Designing a nanobody against a PqqD family chaperone

The target is a lasso peptide biosynthesis PqqD family chaperone from Pseudonocardiaceae.

Target sequence: MSLELRNHVTTADADDGVALLDEISGQYWQLNGSGAQVLRLMLDGATQQDAVDLLTSRYRVTRERADEDVTLLIASLQEAGLAQ

Starting nanobody, numbered sequentially along its chain: QVQLQESGGGLVQAGGSLRLSCAASGTTVRTSAVGWYRQAPGKEREFVATIEAFGLSNYADSVKGRFTISRDNAKNTVYLQMNSLKPEDTAVYYCAVRKGVTDPTEYWGQGTQVTVSS

Predicted structure:
Amino acid sequence: MSLELRNHVTTADADDGVALLDEISGQYWQLNGSGAQVLRLMLDGATQQDAVDLLTSRYRVTRERADEDVTLLIASLQEAGLAQ
Amino acid sequence: QVQLQESGGGLVQAGGSLRLSCAASGTTVRTSAVGWYRQAPGKEREFVATIEAFGLSNYADSVKGRFTISRDNAKNTVYLQMNSLKPEDTAVYYCAVRKGVTDPTEYWGQGTQVTVSS
């Protein structure tokens, strides 16, 4: 399942993460480094399972926690109107 | 049962800094949406900052660049680092948590007073 940002959302890289700007509302959000990695991976067409694999390979997290966290990120981005 | 305890408020001179803490029990801050809100006397409670999964965070325009929300999952605690404080930041600060996108239930702390003198 791939992730797509809405057309009016732009991103900007930062040292530890990424900023997302909603150009219609003027609001912006920040993601930490692991969130930025997940976002970039999934915007490139990777699946949620690929994101979980990345997280478990790079961080000290269980697959269950990583899967839960990725699910919540996608839901939060959709609720905020940033992703479709 | 979800409980939130704010701490770290106090009296500080303008230009100073404070760090607020919100210690949570009965829920995990890693998987929750946690926010800071404030209410000055005679005013409506206003949004300050929120943090969600992967540090997904958003700030009120009035505090951008001065305040930073962060989380320590091991301590199950959320922080609000407040720098360059102004008298206008004087308020009772509340933390609130929502356990998920589909769960509308919000839990609130008792609040901590922040007073910024000129």
């Amino acid at each position: 399942m791939s992730l797509e940002l809405r057309n009016h959302v732009t991103t900007a890289d930062a040292d530890d993460g990424v900023a997302l700007l909603d150009e219609i509302s003027g609001q912006y959000w920040q993601l930490n480094g692991s969130g930025a990695q997940v976002l970039r991976l999934m915007l490139d067409g990777a699946t949620q399972q690929d994101a979980v694999d990345l997280l478990t390979s790079r961080y000290r997290v269980t697959r269950e926690r990583a899967d839960e966290d990725v699910t919540l990120l996608i839901a939060s981005l959709q609720e905020a109107g940033l992703a479709q | 049962q979800v409980q939130l305890q704010e701490s770290g408020g106090g009296l500080v001179q303008a230009g100073g800094s404070l760090r607020l803490s919100c210690a949570a029990s009965g829920t995990t801050v890693r998987t929750s949406a946690v926010g800071w809100y404030r209410q000055a006397p005679g005013k409506e409670r206003e949004f300050v900052a929120t943090i969600e999964a992967f540090g997904l965070s958003n700030y009120a325009d009035s505090v951008k660049g001065r305040f930073t929300i962060s989380r320590d999952n091991a301590k199950n605690t959320v922080y609000l680092q407040m720098n360059s404080l102004k008298p206008e930041d004087t308020a009772v600060y509340y933390c609130a948590v929502r356990k998920g996108v589909t769960d509308p239930t919000e839990y609130w702390g008792q609040g901590t007073q922040v007073t910024v003198s000129s």

Every structure and outcome here is a computed prediction, untested by experiment.

1. In the starting binder, Thr31 of CDR1 rests against the target's Glu68 and Leu72, Tyr59 of CDR2 grazes its Gln30, and Arg98 of CDR3 forms a salt bridge with its Glu79. Can T31I/Y59H/R98Y out-bind this design? No, it is predicted to fall far short, with no reliable placement on the target. The swaps remove a hydroxyl, shrink a ring and delete a charge, and their effects cannot be separated.

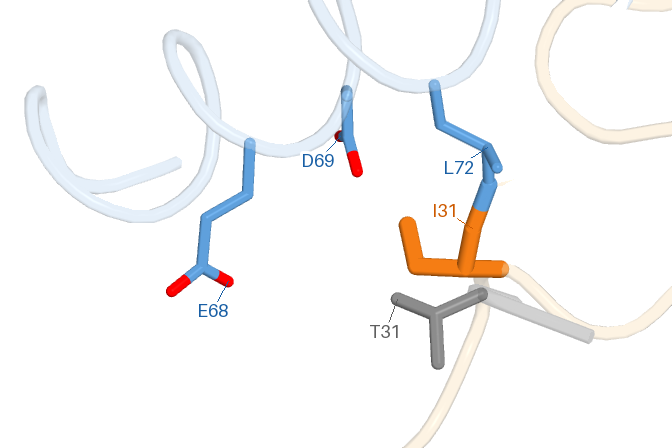
T31I near the target's Glu68, Asp69 and Leu72, with the old side chain gray, the new one orange and target residues blue. Each close-up shows one of several predicted models, with close polar atoms joined by dashes; the description keeps to bonds found in a majority of the models.

2. The binder's Arg30 pairs with the target's Glu68 and Asp69. Its Phe54 nestles among the target's Gly35, Val38, Val70 and Leu73, and its Leu56 lies against Trp29, Leu31, Ser76 and Leu77. If it carried R30K/F54Y/L56W, would binding get stronger? No, predicted binding would weaken greatly, and the pose becomes uncertain. Larger side chains may crowd these mostly nonpolar sites, though the shorter lysine could also matter.

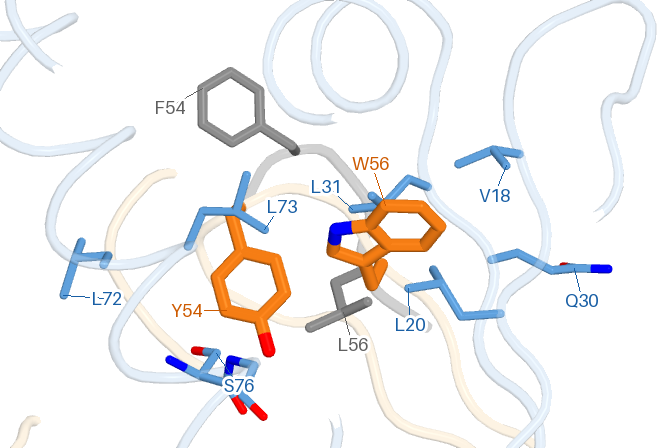
F54Y/L56W laid onto the earlier pose, near the target's Leu31, Leu73, Ser76 and Leu77.

3. The binder's Ser57 in CDR2 hydrogen-bonds, backbone to backbone, with Gln30 on a target strand. Is S57T a help, a hindrance or neither? A large hindrance to predicted binding, leaving no dependable pose. Threonine adds only a methyl group and normally suits strand pairing, so the contacts offer no explanation.

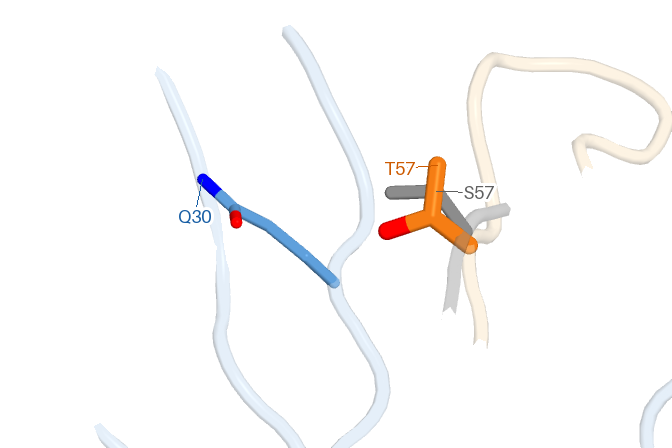
S57T beside the target's Gln30.

4. The binder's Thr102 in CDR3 has no lasting contact with the target. What effect does T102K have? An unfavourable one: predicted binding suffers. Lysine finds no steady partner either, so the cause is unclear. The starting design remains the current lead.

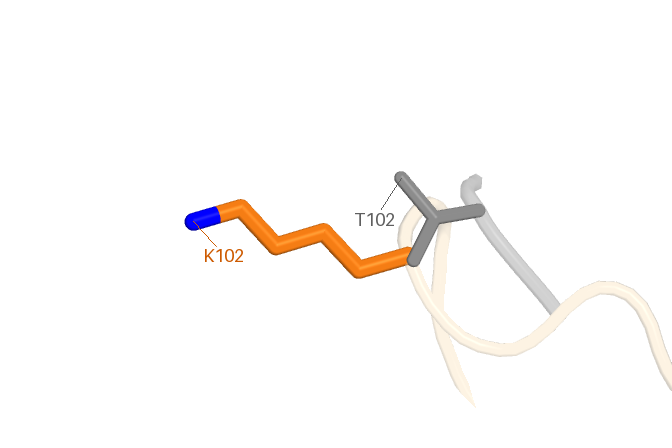
T102K, with no target residue close enough to draw.

5. The binder's Phe54 fills a hollow between target helices while its backbone bonds to the target's Asn32, and Ser57 pairs with the target's Gln30. Can F54S/S57R out-bind the current lead? No, it is predicted to fall well behind, with no clear pose. Serine probably leaves the greasy hollow empty, though a bulky arginine at the strand edge may share the blame.

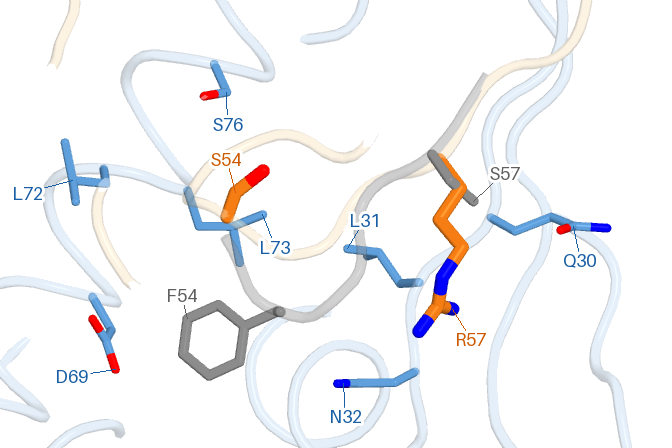
F54S/S57R laid onto the earlier pose, near the target's Gln30, Asn32, Asp69 and Leu73.

6. In CDR2, Gly55 skims the target's Gln30 to Asn32, Leu56 covers its Trp29, Leu31, Ser76 and Leu77, and Tyr59 brushes its Gln30. Would G55L/L56A/Y59F strengthen binding? No, binding is expected to weaken sharply, and the candidate cannot be placed reliably. Alanine gives up hydrophobic surface, and replacing glycine may strain the loop, but no swap is tested alone.

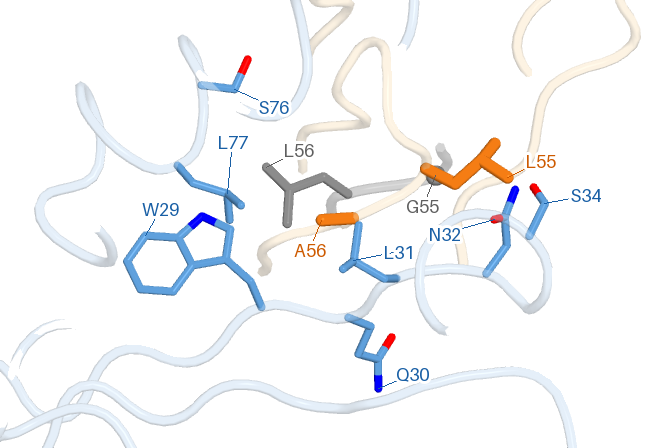
G55L/L56A laid onto the earlier pose, near the target's Trp29, Leu31, Asn32 and Leu77.

7. The binder's Phe54 touches the target's Ser34, Gly35, Val38, Leu55, Asp69, Val70 and Leu73, with backbone bonding to Asn32. What is the verdict on F54L? A help to predicted binding, making this candidate the current lead. Leucine keeps Val38, Asp69, Val70 and Leu73, and the binder's Ala53 and Leu56 now reach Leu73 too. The bonding to Asn32 and the salt bridge from Arg98 to the target's Glu79 both disappear. A smaller hydrophobic side chain seems to let CDR2 settle closer to the helix.

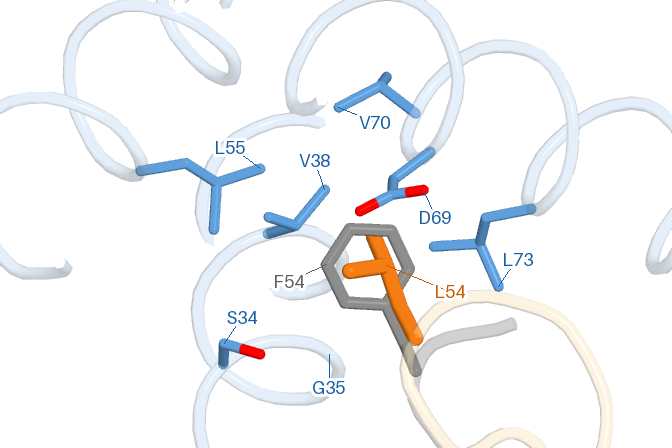
F54L among the target's Gly35, Val38, Asp69, Val70 and Leu73.

8. With Leu54 in place, the binder's Ser57 bonds to the backbone of the target's Gln30 through both its backbone and its hydroxyl. How does S57T affect binding here? Very unfavourably, in the prediction. Thr57 keeps only the backbone pairing, and the binder's Arg30 stops packing against the target's Asp69. The added methyl may misalign the hydroxyl in this particular setting.

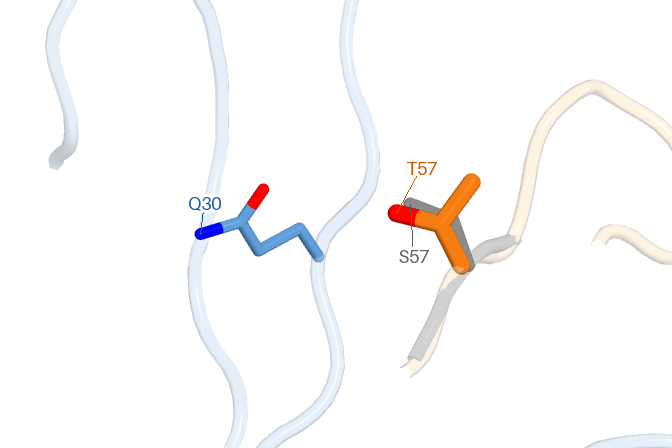
S57T next to the target's Gln30.

9. The binder's Thr31 leans on the target's Glu68 and Leu72, Leu54 sits against its Val38, Asp69, Val70 and Leu73, and Tyr59 just reaches its Gln30. Can T31S/L54I/Y59F beat the current lead? No, predicted binding falls far short and the pose is unresolved. Isoleucine branches nearer the backbone than leucine and may fit the hollow poorly, but the lost methyl at 31 or hydroxyl at 59 could also be responsible.

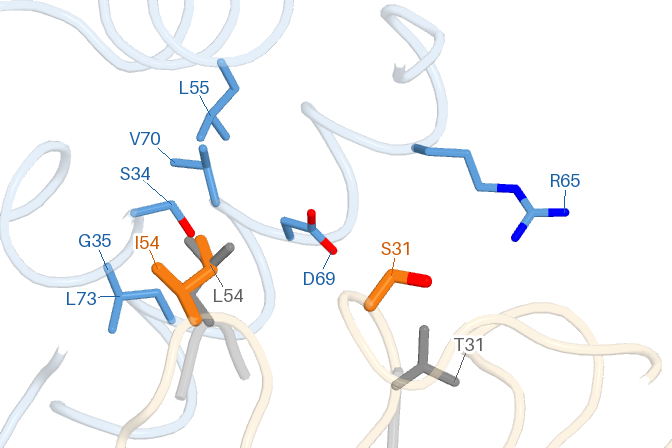
T31S/L54I near the target's Gly35, Arg65, Asp69, Val70 and Leu73.

10. The binder's Ser57 still hydrogen-bonds to the main chain of the target's Gln30. If it carried S57N, would binding get stronger? No, it is predicted to become much weaker, with no trustworthy pose. Asparagine is longer and less suited to strand geometry, which may upset the pairing.

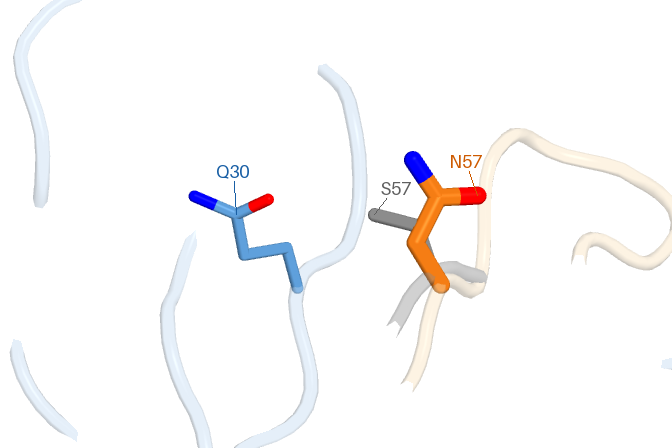
S57N alongside the target's Gln30.

11. Neither Gly100 nor Pro104 in the binder's CDR3 touches the target consistently. Is G100S/P104R a help, a hindrance or neither? A help, by prediction, and both swaps join Leu54 in the current lead. The new residues make no steady contact themselves, but the binder's Val101 now meets the target's Ala75 and Ser76, and Leu54 gains its Gly35. Glycine and proline strongly influence backbone shape, so replacing one or both probably repositions the loop.

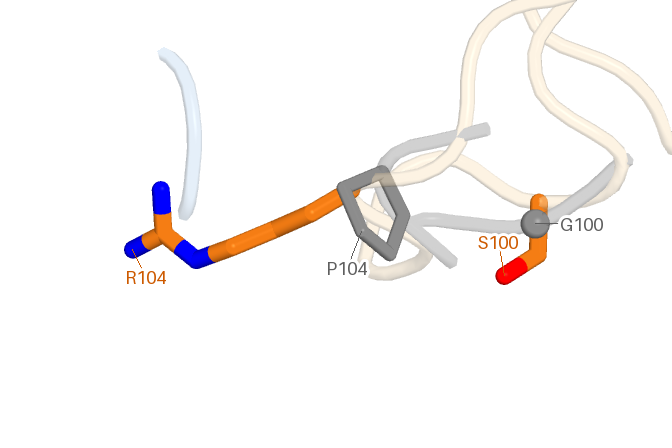
G100S/P104R, with no target residue near enough to show.

12. The binder's Leu54 now contacts the target's Gly35, Val38, Asp69 and Leu73, Tyr59 grazes its Tyr28 and Gln30, and Thr102 rests on its Glu79. What does L54A/Y59F/T102I do to binding? Predicted binding suffers badly, and no convincing pose emerges. Alanine likely underfills the hollow, and isoleucine puts a nonpolar group beside an acid, though no single swap can be blamed.

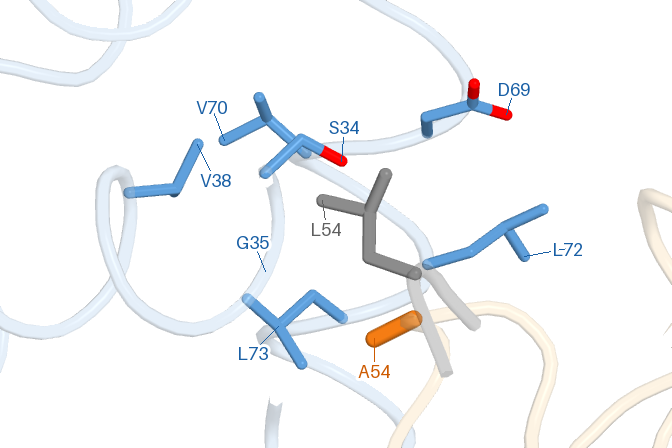
L54A laid onto the earlier pose, among the target's Gly35, Val38, Asp69 and Leu73.

13. The binder's Glu52 in CDR2 hydrogen-bonds to the target's Ser76, Ser57 has only its backbone pairing with Gln30, and Val101 touches the target's Ala75, Ser76 and Glu79. Can E52A/S57T/V101L out-bind the current lead? Yes, it is predicted to, and all three swaps carry forward. Ala52 hardly reaches Ser76, while Thr57 adds a side-chain bond to the backbone of Gln30. Leu101 lies against Trp29 and Ser76, and Glu79 now bonds with the binder's Ser100 and the backbones of Leu101 and Thr102.

Removing Glu52 may make room for CDR3 and ease repulsion from Glu79. The credit belongs to the combination: S57T alone was unfavourable in earlier designs, so here it either suits its new surroundings or is outweighed.

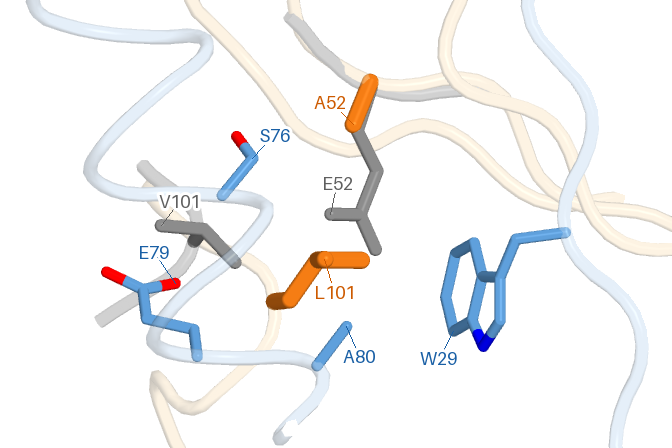
E52A/V101L near the target's Trp29, Ser76, Glu79 and Ala80, with the old binder laid onto the new pose.

14. The binder's Leu56 covers the target's Trp29, Leu31, Ser76 and Leu77, while Thr102 packs against its Glu79 and bonds to it through the backbone. Would L56M/T102S make binding stronger? No, the model has it weakening instead. All those contacts survive and Met56 adds the target's Leu73, so contacts alone do not explain the loss. Greater flexibility in either new residue may carry a cost.

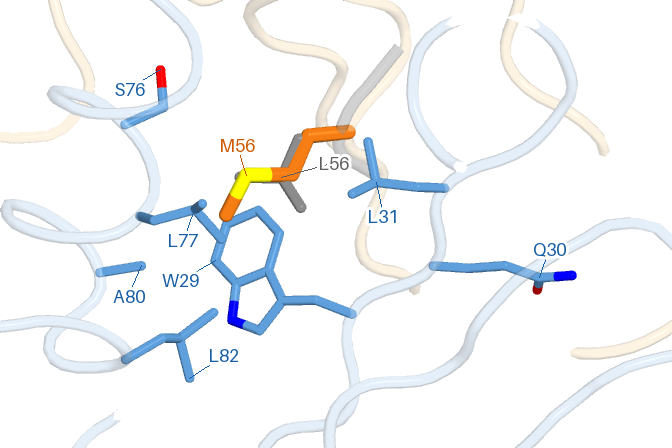
L56M near the target's Trp29, Leu31, Ser76 and Leu77.

15. The binder's Leu101 sits against the target's Trp29 and Ser76, its backbone bonded to Glu79. What is the verdict on L101W? A major hindrance to modelled binding. Tryptophan touches only the target's Ala75, and the binder's Ser100 and Thr102 lose Glu79, which pairs with Arg98 again. The ring seems too large for leucine's place and likely displaces the loop.

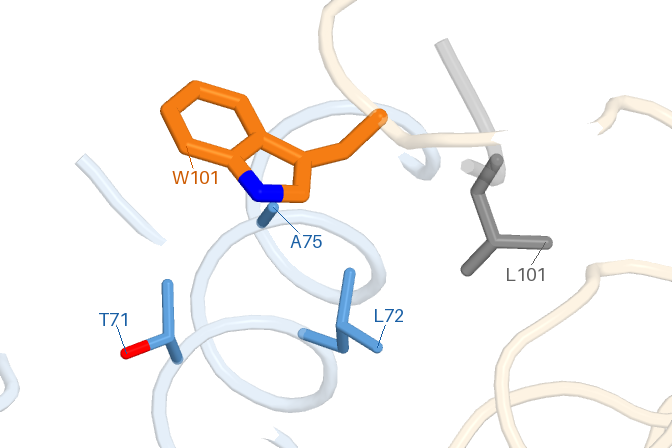
L101W near the target's Thr71, Leu72 and Ala75, with the old binder laid onto the new pose.

16. The binder's Val34 in CDR1 makes no steady target contact, while Thr102 holds the target's Glu79. What effect does V34T/T102K have? A strongly unfavourable one on predicted binding. Neither new residue engages the target. The binder's Ser100 loses Glu79, Thr50 and Leu101 leave the target's Trp29, and Leu101 shifts to Ala75. Arg98 regains its salt bridge without rescuing the candidate. Lysine may disturb the loop, although a polar residue at the usually buried position 34 could contribute.

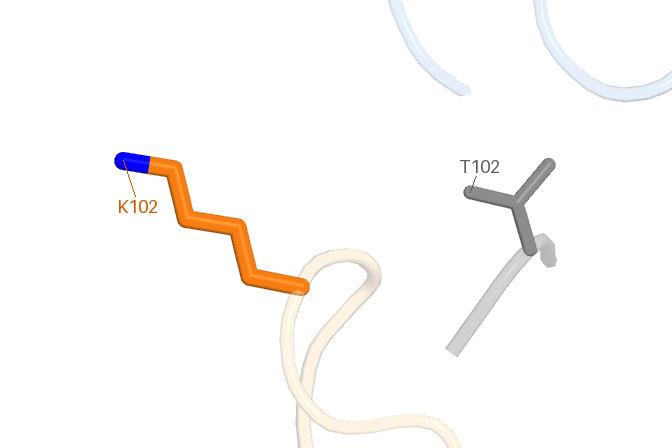
T102K, with the old binder laid onto the new pose and no target residue in drawing range.

17. Thr28 and Val34 in the binder's CDR1 have no lasting target contact, and Thr102 is anchored on the target's Glu79. Can T28I/V34T/T102K out-bind the current lead? No, it is predicted to trail by a wide margin. None of the new residues holds the target, and the preceding candidate's losses at Trp29 and Glu79 recur. The binder's Leu56 gains the target's Leu73, but the shared swaps probably dominate.

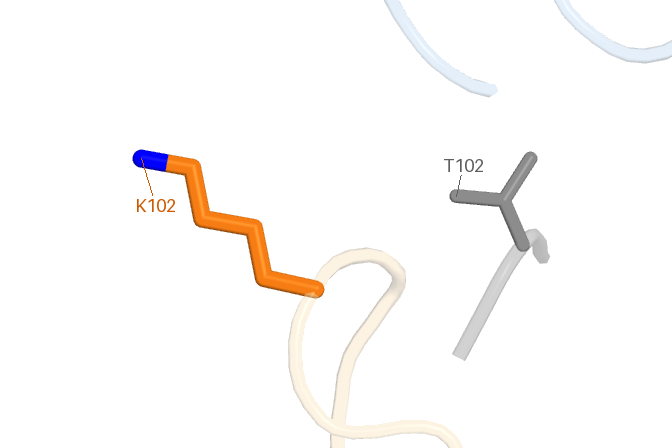
T102K with no target residue close enough to draw, the old binder laid onto the new pose.

The best design overall is candidate 13, carrying E52A/F54L/S57T/G100S/V101L/P104R. It has a confidently modelled interface and is predicted to bind far better than the start.

Final sequence: QVQLQESGGGLVQAGGSLRLSCAASGTTVRTSAVGWYRQAPGKEREFVATIAALGLTNYADSVKGRFTISRDNAKNTVYLQMNSLKPEDTAVYYCAVRKSLTDRTEYWGQGTQVTVSS

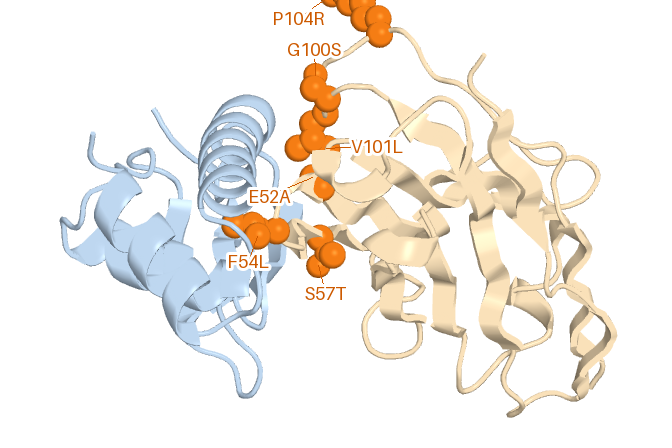
The whole final complex, with the target pale blue, the binder pale orange and the changed side chains as orange spheres.

The predictions favor a binder whose CDR2 lays medium-sized hydrophobic side chains between the target's helices and strand. Leucine at 54 suits the hollow at the target's Gly35, Val38 and Leu73, and leucine at 56 covers its Trp29, Leu31 and Leu77. Position 57 favors a small hydroxyl residue paired with the target's Gln30, serine or threonine depending on the other swaps. In CDR3, the favored set is Ser100, Leu101 and Thr102, which hydrogen-bond to the target's Glu79 while Leu101 reaches Trp29, accompanied by Ala52 and Arg104. At the edges, the binder keeps Arg30 against the target's Glu68 and Asp69, Thr31 on its Leu72, and Asn58 and Lys64 on its Tyr28.

The predictions disfavor tryptophan at 101, asparagine at 57 and lysine at 102, despite the nearby acid. Candidates with very small residues at 54 or 56, or with tyrosine at 54 and tryptophan at 56, also fare poorly, though those swaps come only in combinations. A salt bridge from Arg98 to the target's Glu79 appears dispensable, and regaining it does not make up for a displaced CDR3.